# Fitting an antibody to a RidA family protein

This site on a RidA family protein from Chloroflexota places greasy methionine, leucine and tryptophan side chains near acidic ones. An antibody Fv must cover the nonpolar surface without stranding those charges away from water or a polar partner. All structures and binding outcomes here are computed, not measured.

Target: MNPPRHALFVGLVFNEQDEPAEVVYIGAVPHYVILDDGFRRHVEAETVDRQVLELLRQQILANRELVTQGMLSMLGKDDLFTKAMIDASVQNIDRHVDVLFEQGLPEDTRTWLGMLGFKVVVNVHGEVVRLDAPGQEDWGGE

Starting antibody: VH: EVQLVESGGNLVQPGGSLRLSCEVSGFTLSKSILSWVRQAPGQGLEWLSIIYPNGYTSYAESVKDRFTISRPDSKNTLYLQMNSLRAEDTGTYFCARISFRYLFGMDVWGQGTTVTVSS VL: DIQMTQSPSSLSASVGDRVTITCQASQDIGYSLNWYQQKPGKAPKLLIYGASKLFTGVSSKFSGSGSGTHFTLTISSLQPEDIATYYCQQFLGYSSSFGGGTKVEIK

This is the structural model for those sequences.
């Protein structure tokens, strides 16, 4: 049996009306439930999560040291998400991504990101239209 | 320019209430981490409370049942509601911004407002 | 609550002396420690963040070191403008606390 896949950003995904997306499993596959005028649209979580990871990779390359140090200071060392950000390069990120989907993000990590303003905004088609990052007001080049 | 200005400090009797204000400018209040810190006369700094962008709040044990931090969405103002005031609450009250870039250091401070609780 | 213990509570040194202030945490806080300078009648100013990183515009005569539970702030050559009270502050998790402060004077 394959290990179950995880939705990486549980509690951090919202529609364009700022309504939260729940996660449900269809079989072993997690889906974000995007509300569309009351209709429940199911989007495979990996589709959204890969878009977020690509956007983060671009921002990490621009602000790598700050993001890494901030997360290590608050969450402790050896967090898989933080390690992926530390080791980020275009060619190595795919290997870390598979481990992330197998293990998921710790609940404390997701809670911490949400408290600091991390937010993923998706449209009804499951496209990421905005990513709010922690400390966005403090960063240059945004 | 980034600026924090406290107001509302006053003389108040024990058991009374007071609301402090911190007017912010030069940054987005709702996306920021804000804090209240006080200093009794001749004493050290005491952290009181933090409010996070998602609205989560945290309090020092000494004040958690008496003080409430808030930031109404329609204003550029952080508040500290202080109830059941005691003589040991006397001091200068600062608001400060906590910065993710500076690893949660308080990078901007107001000048403080003075609260006196006279028994 | 994480308790921060600073020592000494005060010190007096000559112009040009190297000054070291220590801060101890009641539990492991990693590198989640900041240092502040406060002159009389003024708000505190951030000096060092993340245990060892120099805040923008701060003189390189200030340095910080340590991790876990033991931290130091060093002033490499004390000058009259460095007369102040210095505070450490931990920020582990969602709350914070300050050390008791160290008053630095010129003798």
């Amino acid at each position: 049996m394959n290990p179950p896949r995880h939705a990486l950003f549980v509690g951090l995904v919202f529609n364009e009306q700022d309504e939260p997306a729940e996660v449900v499993y269809i079989g072993a596959v997690p889906h974000y439930v995007i509300l569309d005028d009351g209709f429940r649209r199911h989007v495979e979580a990996e589709t959204v999560d890969r878009q977020v990871l690509e956007l983060l990779r671009q921002q990490i390359l621009a602000n790598r040291e700050l993001v890494t140090q901030g997360m290590l200071s608050m969450l402790g060392k050896d967090d898989l998400f933080t390690k992926a950000m530390i080791d980020a390069s275009v060619q190595n990120i795919d290997r870390h991504v598979d481990v992330l989907f197998e293990q998921g993000l710790p609940e404390d990590t997701r809670t911490w990101l949400g408290m600091l303003g991390f937010k993923v905004v998706v449209n009804v088609h499951g496209e990421v239209v905005r990513l709010d990052a922690p400390g966005q007001e403090d960063w240059g080049g945004e | 320019e980034v600026q924090l200005v406290e107001s509302g400090g006053n003389l108040v009797q024990p058991g009374g209430s007071l609301r402090l204000s911190c007017e912010v400018s030069g940054f987005t209040l709702s996306k920021s981490i804000l804090s209240w810190v006080r200093q009794a006369p001749g004493q050290g700094l005491e952290w009181l409370s933090i409010i996070y962008p998602n609205g989560y709040t945290s309090y020092a044990e000494s004040v958690k049942d008496r003080f409430t931090i808030s930031r109404p969405d329609s204003k550029n103002t952080l508040y500290l509601q202080m109830n059941s005031l005691r003589a040991e609450d006397t001091g200068t009250y600062f608001c400060a911004r906590i910065s993710f870039r500076y690893l949660f250091g308080m990078d901007v401070w107001g000048q403080g407002t003075t609260v006196t609780v006279s028994s | 609550d994480i308790q921060m213990t600073q020592s000494p509570s005060s010190l007096s040194a000559s112009v040009g002396d190297r000054v070291t202030i220590t801060c101890q945490a009641s539990q492991d806080i990693g590198y989640s420690l900041n240092w502040y300078q406060q002159k009389p009648g003024k708000a505190p100013k951030l000096l060092i963040y993340g245990a060892s990183k120099l805040f923008t515009g701060v003189s390189s005569k200030f340095s910080g070191s340590g991790s876990g539970t033991h931290f130091t702030l060093t002033i490499s050559s004390l000058q009259p403008e460095d007369i102040a009270t210095y505070y450490c502050q931990q920020f582990l998790g969602y709350s914070s606390s300050f050390g008791g402060g160290t008053k630095v004077e010129i003798k």

Numbering is sequential along each chain. Antibody residues are marked heavy-chain or light-chain, and all others belong to the target. Each candidate is compared with the parent, the best design so far.

## Heavy-chain R101V

Problem: Heavy-chain Arg101, in CDR-H3, hydrogen-bonds to the backbone of target Asp138 and rests against Asp138 and Trp139. What is the expected outcome of R101V?

Solution: Binding is likely comparable, so the parent stays. Valine keeps only the contact with Asp138, suggesting that the hydrogen bond and tryptophan contact add little net benefit.

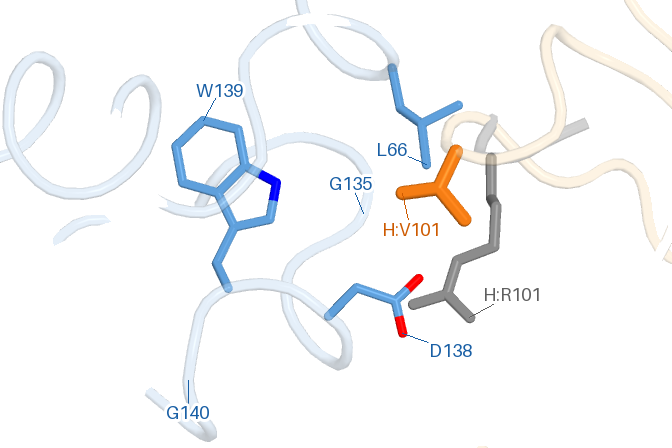
Heavy-chain R101V, with the old side chain gray, the new one orange, and target residues including Asp138 and Trp139 blue. Dashes in these pictures mark polar contacts in a single prediction; the description keeps to bonds found in a majority of the models.

## Heavy-chain P53M and N54V

Problem: In CDR-H2, heavy-chain Pro53 touches target Leu116 and Gly117, while heavy-chain Asn54 touches Gly114 and Met115. Is this candidate worth synthesizing for tighter binding?

Solution: No, it is predicted to bind far worse and is dropped. No reliable pose emerges, so contacts cannot explain the loss or single out either mutation.

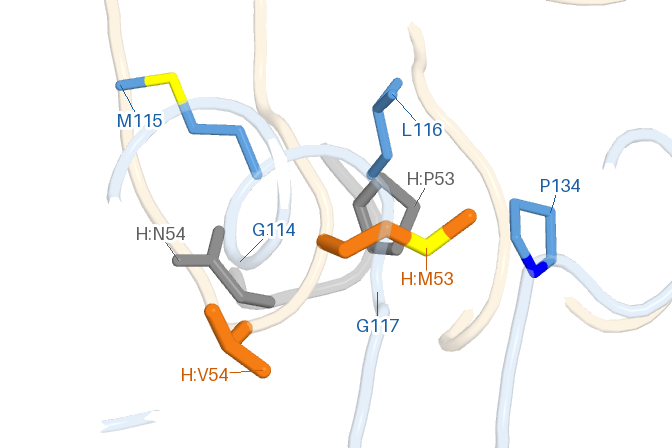
Heavy-chain P53M and N54V with target Gly114, Met115, Leu116 and Gly117.

## Heavy-chain K31R and Y56V

Problem: Heavy-chain Lys31, in CDR-H1, grazes target Glu137, and heavy-chain Tyr56, in CDR-H2, lies against Met115. Is this a gain-of-binding candidate?

Solution: Yes, predicted binding improves, and it becomes the parent. Arginine forms a salt bridge with target Asp132, despite the like charge of Arg130 nearby, and valine still touches Met115. The bridge is a plausible cause, though neither mutation is tested alone.

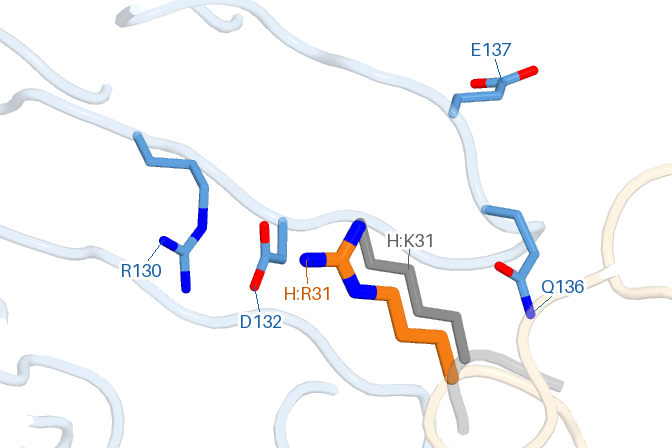
Heavy-chain K31R with target Arg130, Asp132 and Glu137.

## Light-chain L92E and G93M

Problem: In CDR-L3, light-chain Leu92 brushes target Ser73 and Gly76, and light-chain Gly93 brushes Ser73 and Trp112. How should this pair compare with the parent?

Solution: Predicted binding is about the same, and the parent stays. Glutamate finds no steady partner. Methionine reaches target Trp112 and Met115, but light-chain Tyr94 loses Trp112, so gains and losses may cancel.

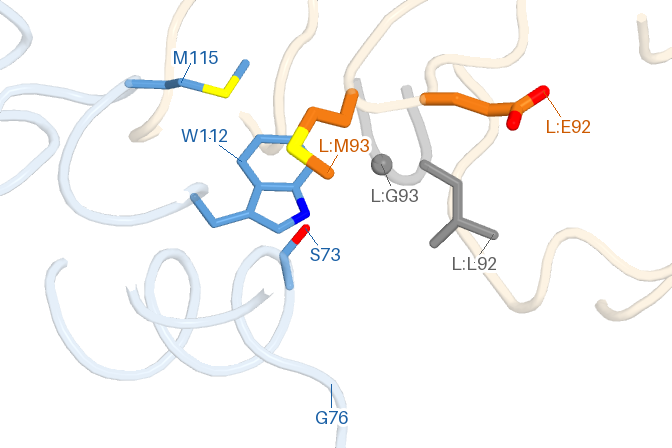
Light-chain L92E and G93M with target Ser73, Gly76, Trp112 and Met115.

## Heavy-chain F104L

Problem: Heavy-chain Phe104, in CDR-H3, sits against target Ser73 and Leu116. Is the leucine candidate worth making?

Solution: No, it is expected to bind worse and is set aside. Leucine touches target Met74 instead. The broader ring probably covers the nonpolar surface around Leu116 better.

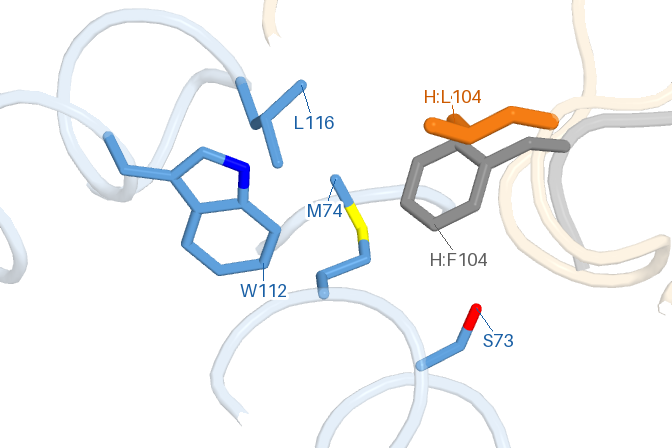
Heavy-chain F104L with target Ser73, Met74, Trp112 and Leu116.

## Heavy-chain Y52R and light-chain Y31R

Problem: Heavy-chain Tyr52, in CDR-H2, covers target Met115 and Leu116. Light-chain Tyr31, in CDR-L1, touches Asp78 and hydrogen-bonds to it through its own backbone. Do two arginines gain binding?

Solution: No, predicted binding falls sharply, and the parent stays. The candidate has no dependable pose to inspect. Placing a charge against target Met115 and Leu116 may be costly, but the mutations' effects cannot be separated.

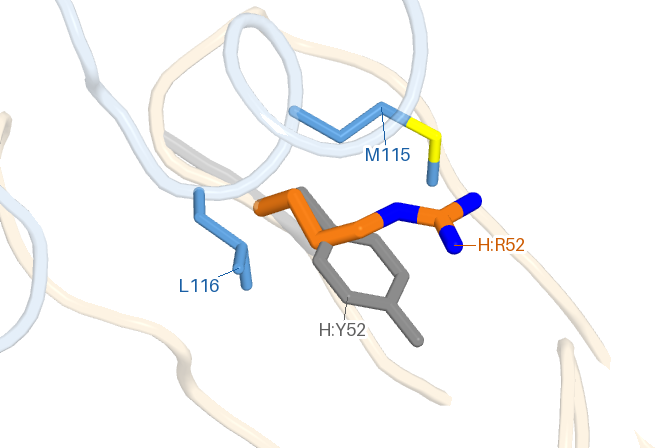
Heavy-chain Y52R, laid onto the parent's pose, with target Met115 and Leu116.

## Heavy-chain S32E and F104L

Problem: Heavy-chain Ser32, in CDR-H1, has no steady target contact, while heavy-chain Phe104 meets Ser73 and Leu116. What is expected when both change?

Solution: Predicted binding is greatly impaired, and the candidate is dropped. Its pose is too uncertain to read. Since F104L alone costs less, the glutamate probably adds harm, perhaps by bringing negative charge toward an acidic surface.

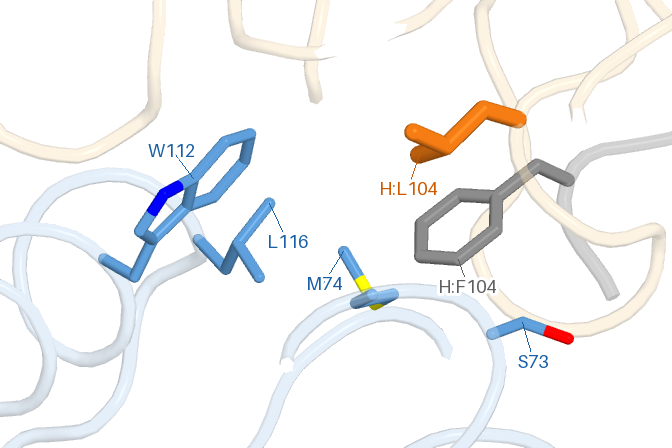
Heavy-chain F104L with target Ser73, Met74, Trp112 and Leu116.

## Heavy-chain V56I and light-chain Y31G

Problem: Heavy-chain Val56 touches target Met115, and light-chain Tyr31 contacts and hydrogen-bonds to Asp78. Does this pair merit synthesis?

Solution: Probably not; modelled binding looks unchanged, and the parent stays. Isoleucine keeps Met115, the new glycine loses Asp78, and light-chain Gly93 gains a backbone hydrogen bond with Ser73. The Asp78 contact appears dispensable, or at least replaceable.

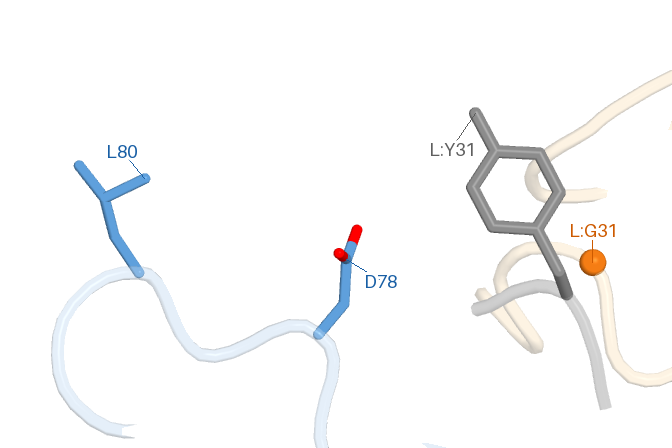
Light-chain Y31G with target Asp78 and Leu80.

## Heavy-chain F100L

Problem: Heavy-chain Phe100, in CDR-H3, nestles among target Leu66, Gly70, Leu116 and Pro134. Should F100L count as a gain of binding?

Solution: No, it is predicted to lose binding and is not kept. Leucine retains Leu116 and Pro134 and adds Gly135 and a backbone hydrogen bond to Asp138, but loses Leu66 and Gly70. That trade seems unfavorable in this parent, though it does not show that a ring is required.

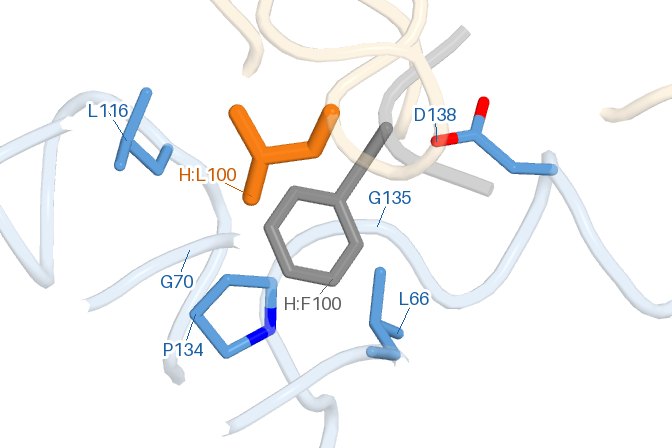
Heavy-chain F100L with target Leu66, Gly70, Leu116 and Pro134.

## Heavy-chain P53V and light-chain G93R

Problem: Heavy-chain Pro53 rests on target Leu116 and Gly117, while light-chain Gly93 skims Ser73 and Trp112. What is the expected outcome?

Solution: Predicted binding improves, making this the parent. Valine keeps both contacts and adds a backbone-to-backbone hydrogen bond with target Met115, while arginine only skims the same residues as glycine. Heavy-chain Phe27 and Thr28 also gain contacts with Glu137. Valine has the backbone NH that proline lacks, which may explain the gain, although neither mutation is isolated.

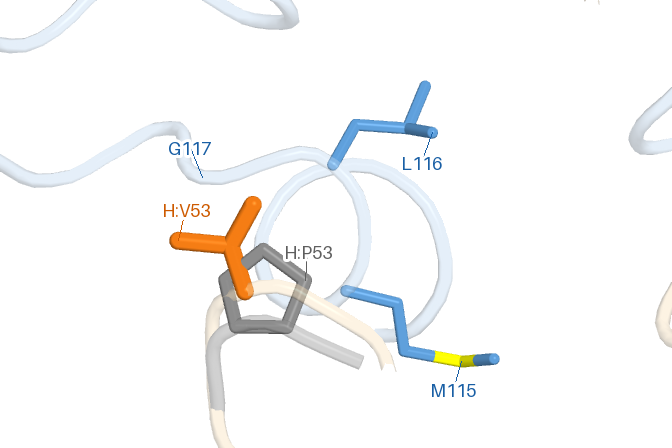
Heavy-chain P53V with target Met115, Leu116 and Gly117.

## Light-chain L92E

Problem: In this parent, light-chain Leu92 lies against target Gly76. Is L92E alone worth synthesizing?

Solution: Yes, it is predicted to bind better and becomes the parent. Glutamate makes no steady target contact, but neighboring light-chain Arg93 now settles against Met115. The benefit is probably indirect and may depend on that arginine, since L92E paired with G93M looks neutral.

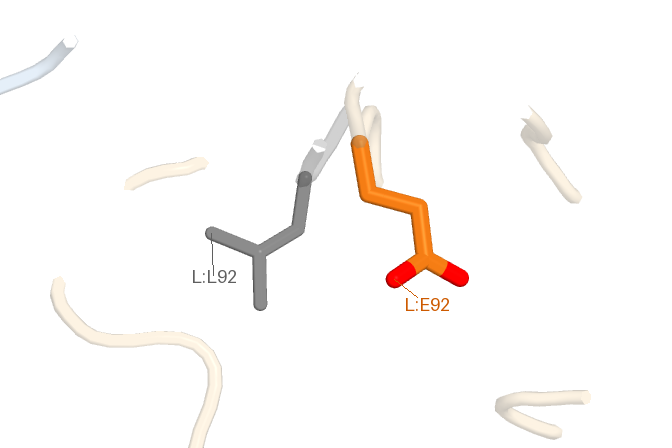
Light-chain L92E, with the earlier antibody laid onto the new pose and no target residue close enough to draw.

## Heavy-chain F100V and light-chain S32N

Problem: Heavy-chain Phe100 now touches target Gly70, Leu116, Pro134 and Gly135, and its backbone hydrogen-bonds to Asp138. Light-chain Ser32, in CDR-L1, grazes Ser73. Does this candidate gain binding?

Solution: No, the prediction is neutral, and the parent stays. Valine touches target Met74 and Gly135 and keeps the hydrogen bond, while asparagine has no steady contact. The contacts do not clearly explain why valine is tolerated here when leucine is costly in an earlier parent.

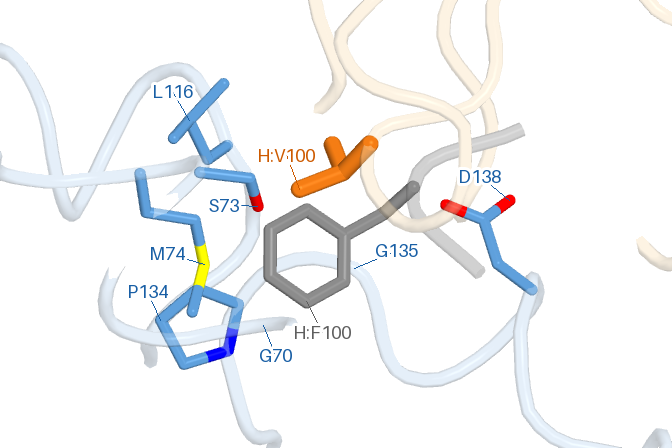
Heavy-chain F100V with target Met74, Leu116, Gly135 and Asp138.

## Heavy-chain F100V and light-chain F91H

Problem: Heavy-chain Phe100 has those same contacts, and light-chain Phe91, in CDR-L3, has no lasting contact with the target. How should this pairing fare?

Solution: Binding is predicted to be comparable, so neither mutation is kept. Valine again meets target Met74 and Gly135 and preserves the bond to Asp138, while histidine finds no partner. The Met74 contact may offset the loss of the ring.

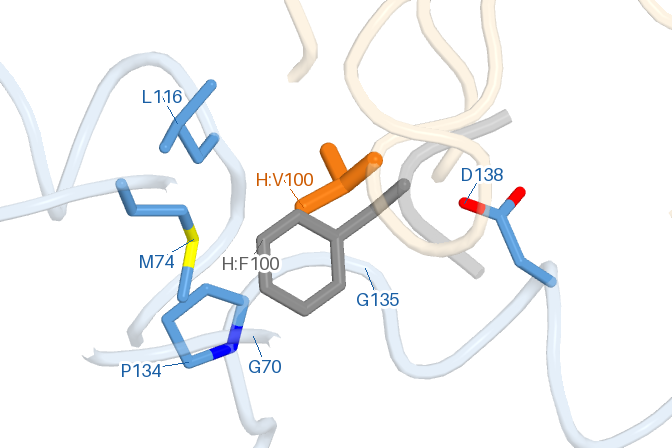
Heavy-chain F100V with target Gly70, Met74, Pro134 and Asp138.

## Heavy-chain I33D

Problem: Heavy-chain Ile33, in CDR-H1, only brushes target Leu116. Is an aspartate here worth making?

Solution: No, predicted binding is far worse, and the parent stays. Aspartate grazes target Met115, heavy-chain Val53 and Phe100 both lose Leu116, and heavy-chain Tyr52 loses Trp112. A carboxylate is costly to remove from water, and this one probably disrupts the nonpolar cluster that isoleucine supports.

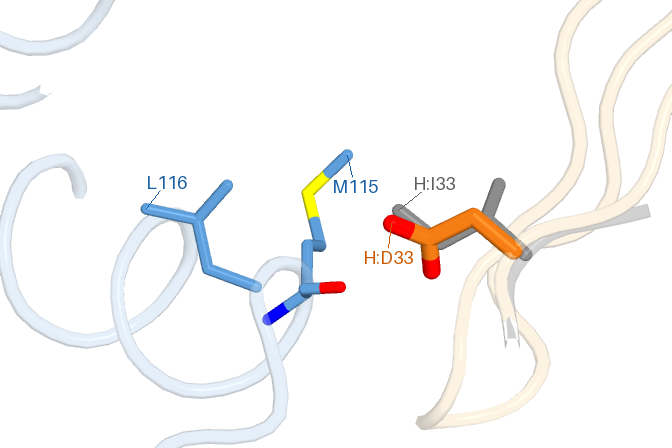
Heavy-chain I33D with target Met115 and Leu116.

## Heavy-chain V53F and light-chain S32L

Problem: Heavy-chain Val53 touches target Leu116 and Gly117 and shares a backbone hydrogen bond with Met115. Light-chain Ser32 grazes Ser73. Is this a gain-of-binding pair?

Solution: No, it is expected to lose binding and is dropped. Phenylalanine keeps the bond and Gly117 but trades Leu116 for Lys119, while leucine still only grazes Ser73. Heavy-chain Phe100 loses its bond to Asp138. The new ring may be too bulky, though either mutation could contribute.

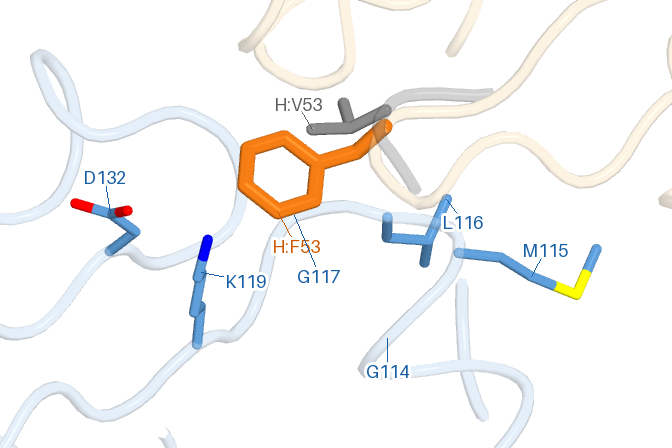
Heavy-chain V53F with target Met115, Leu116, Gly117 and Lys119.

## Heavy-chain K31R, P53V and Y56V with light-chain L92E and G93R

The best design carries these mutations. It is predicted to bind far better than the starting antibody, with moderate confidence in the modelled interface.

Final antibody: VH: EVQLVESGGNLVQPGGSLRLSCEVSGFTLSRSILSWVRQAPGQGLEWLSIIYVNGVTSYAESVKDRFTISRPDSKNTLYLQMNSLRAEDTGTYFCARISFRYLFGMDVWGQGTTVTVSS VL: DIQMTQSPSSLSASVGDRVTITCQASQDIGYSLNWYQQKPGKAPKLLIYGASKLFTGVSSKFSGSGSGTHFTLTISSLQPEDIATYYCQQFERYSSSFGGGTKVEIK

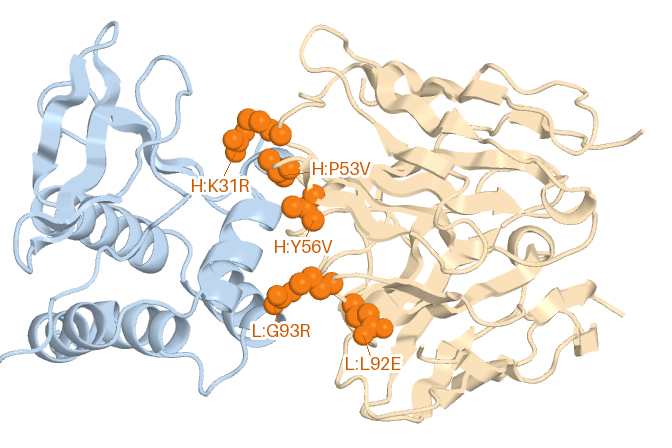
The whole final complex, with the target pale blue, the antibody pale orange and the mutated side chains as orange spheres.

The predictions favor nonpolar cover over target Trp112, Met115 and Leu116. This comes from aromatic rings at heavy-chain 52 and 104, supported by heavy-chain Ile33 and a compact residue with a free backbone NH at heavy-chain 53. Valine or isoleucine suffices at heavy-chain 56. Heavy-chain 100 accepts phenylalanine or, in the pairs tested, valine, while leucine fares worse.

Around that patch, they favor polar partners for the target's acids. Heavy-chain Arg31 pairs with Asp132, and heavy-chain Ser99 and the CDR-H3 backbone hydrogen-bond to Asp138. In the final model, light-chain Arg93 pairs with Asp108, perhaps helped by light-chain Glu92.

They disfavor aspartate at heavy-chain 33 and leucine at heavy-chain 104. Paired mutations also counsel caution over charges at heavy-chain 32 and 52, bulk at heavy-chain 53, and replacing heavy-chain Asn54.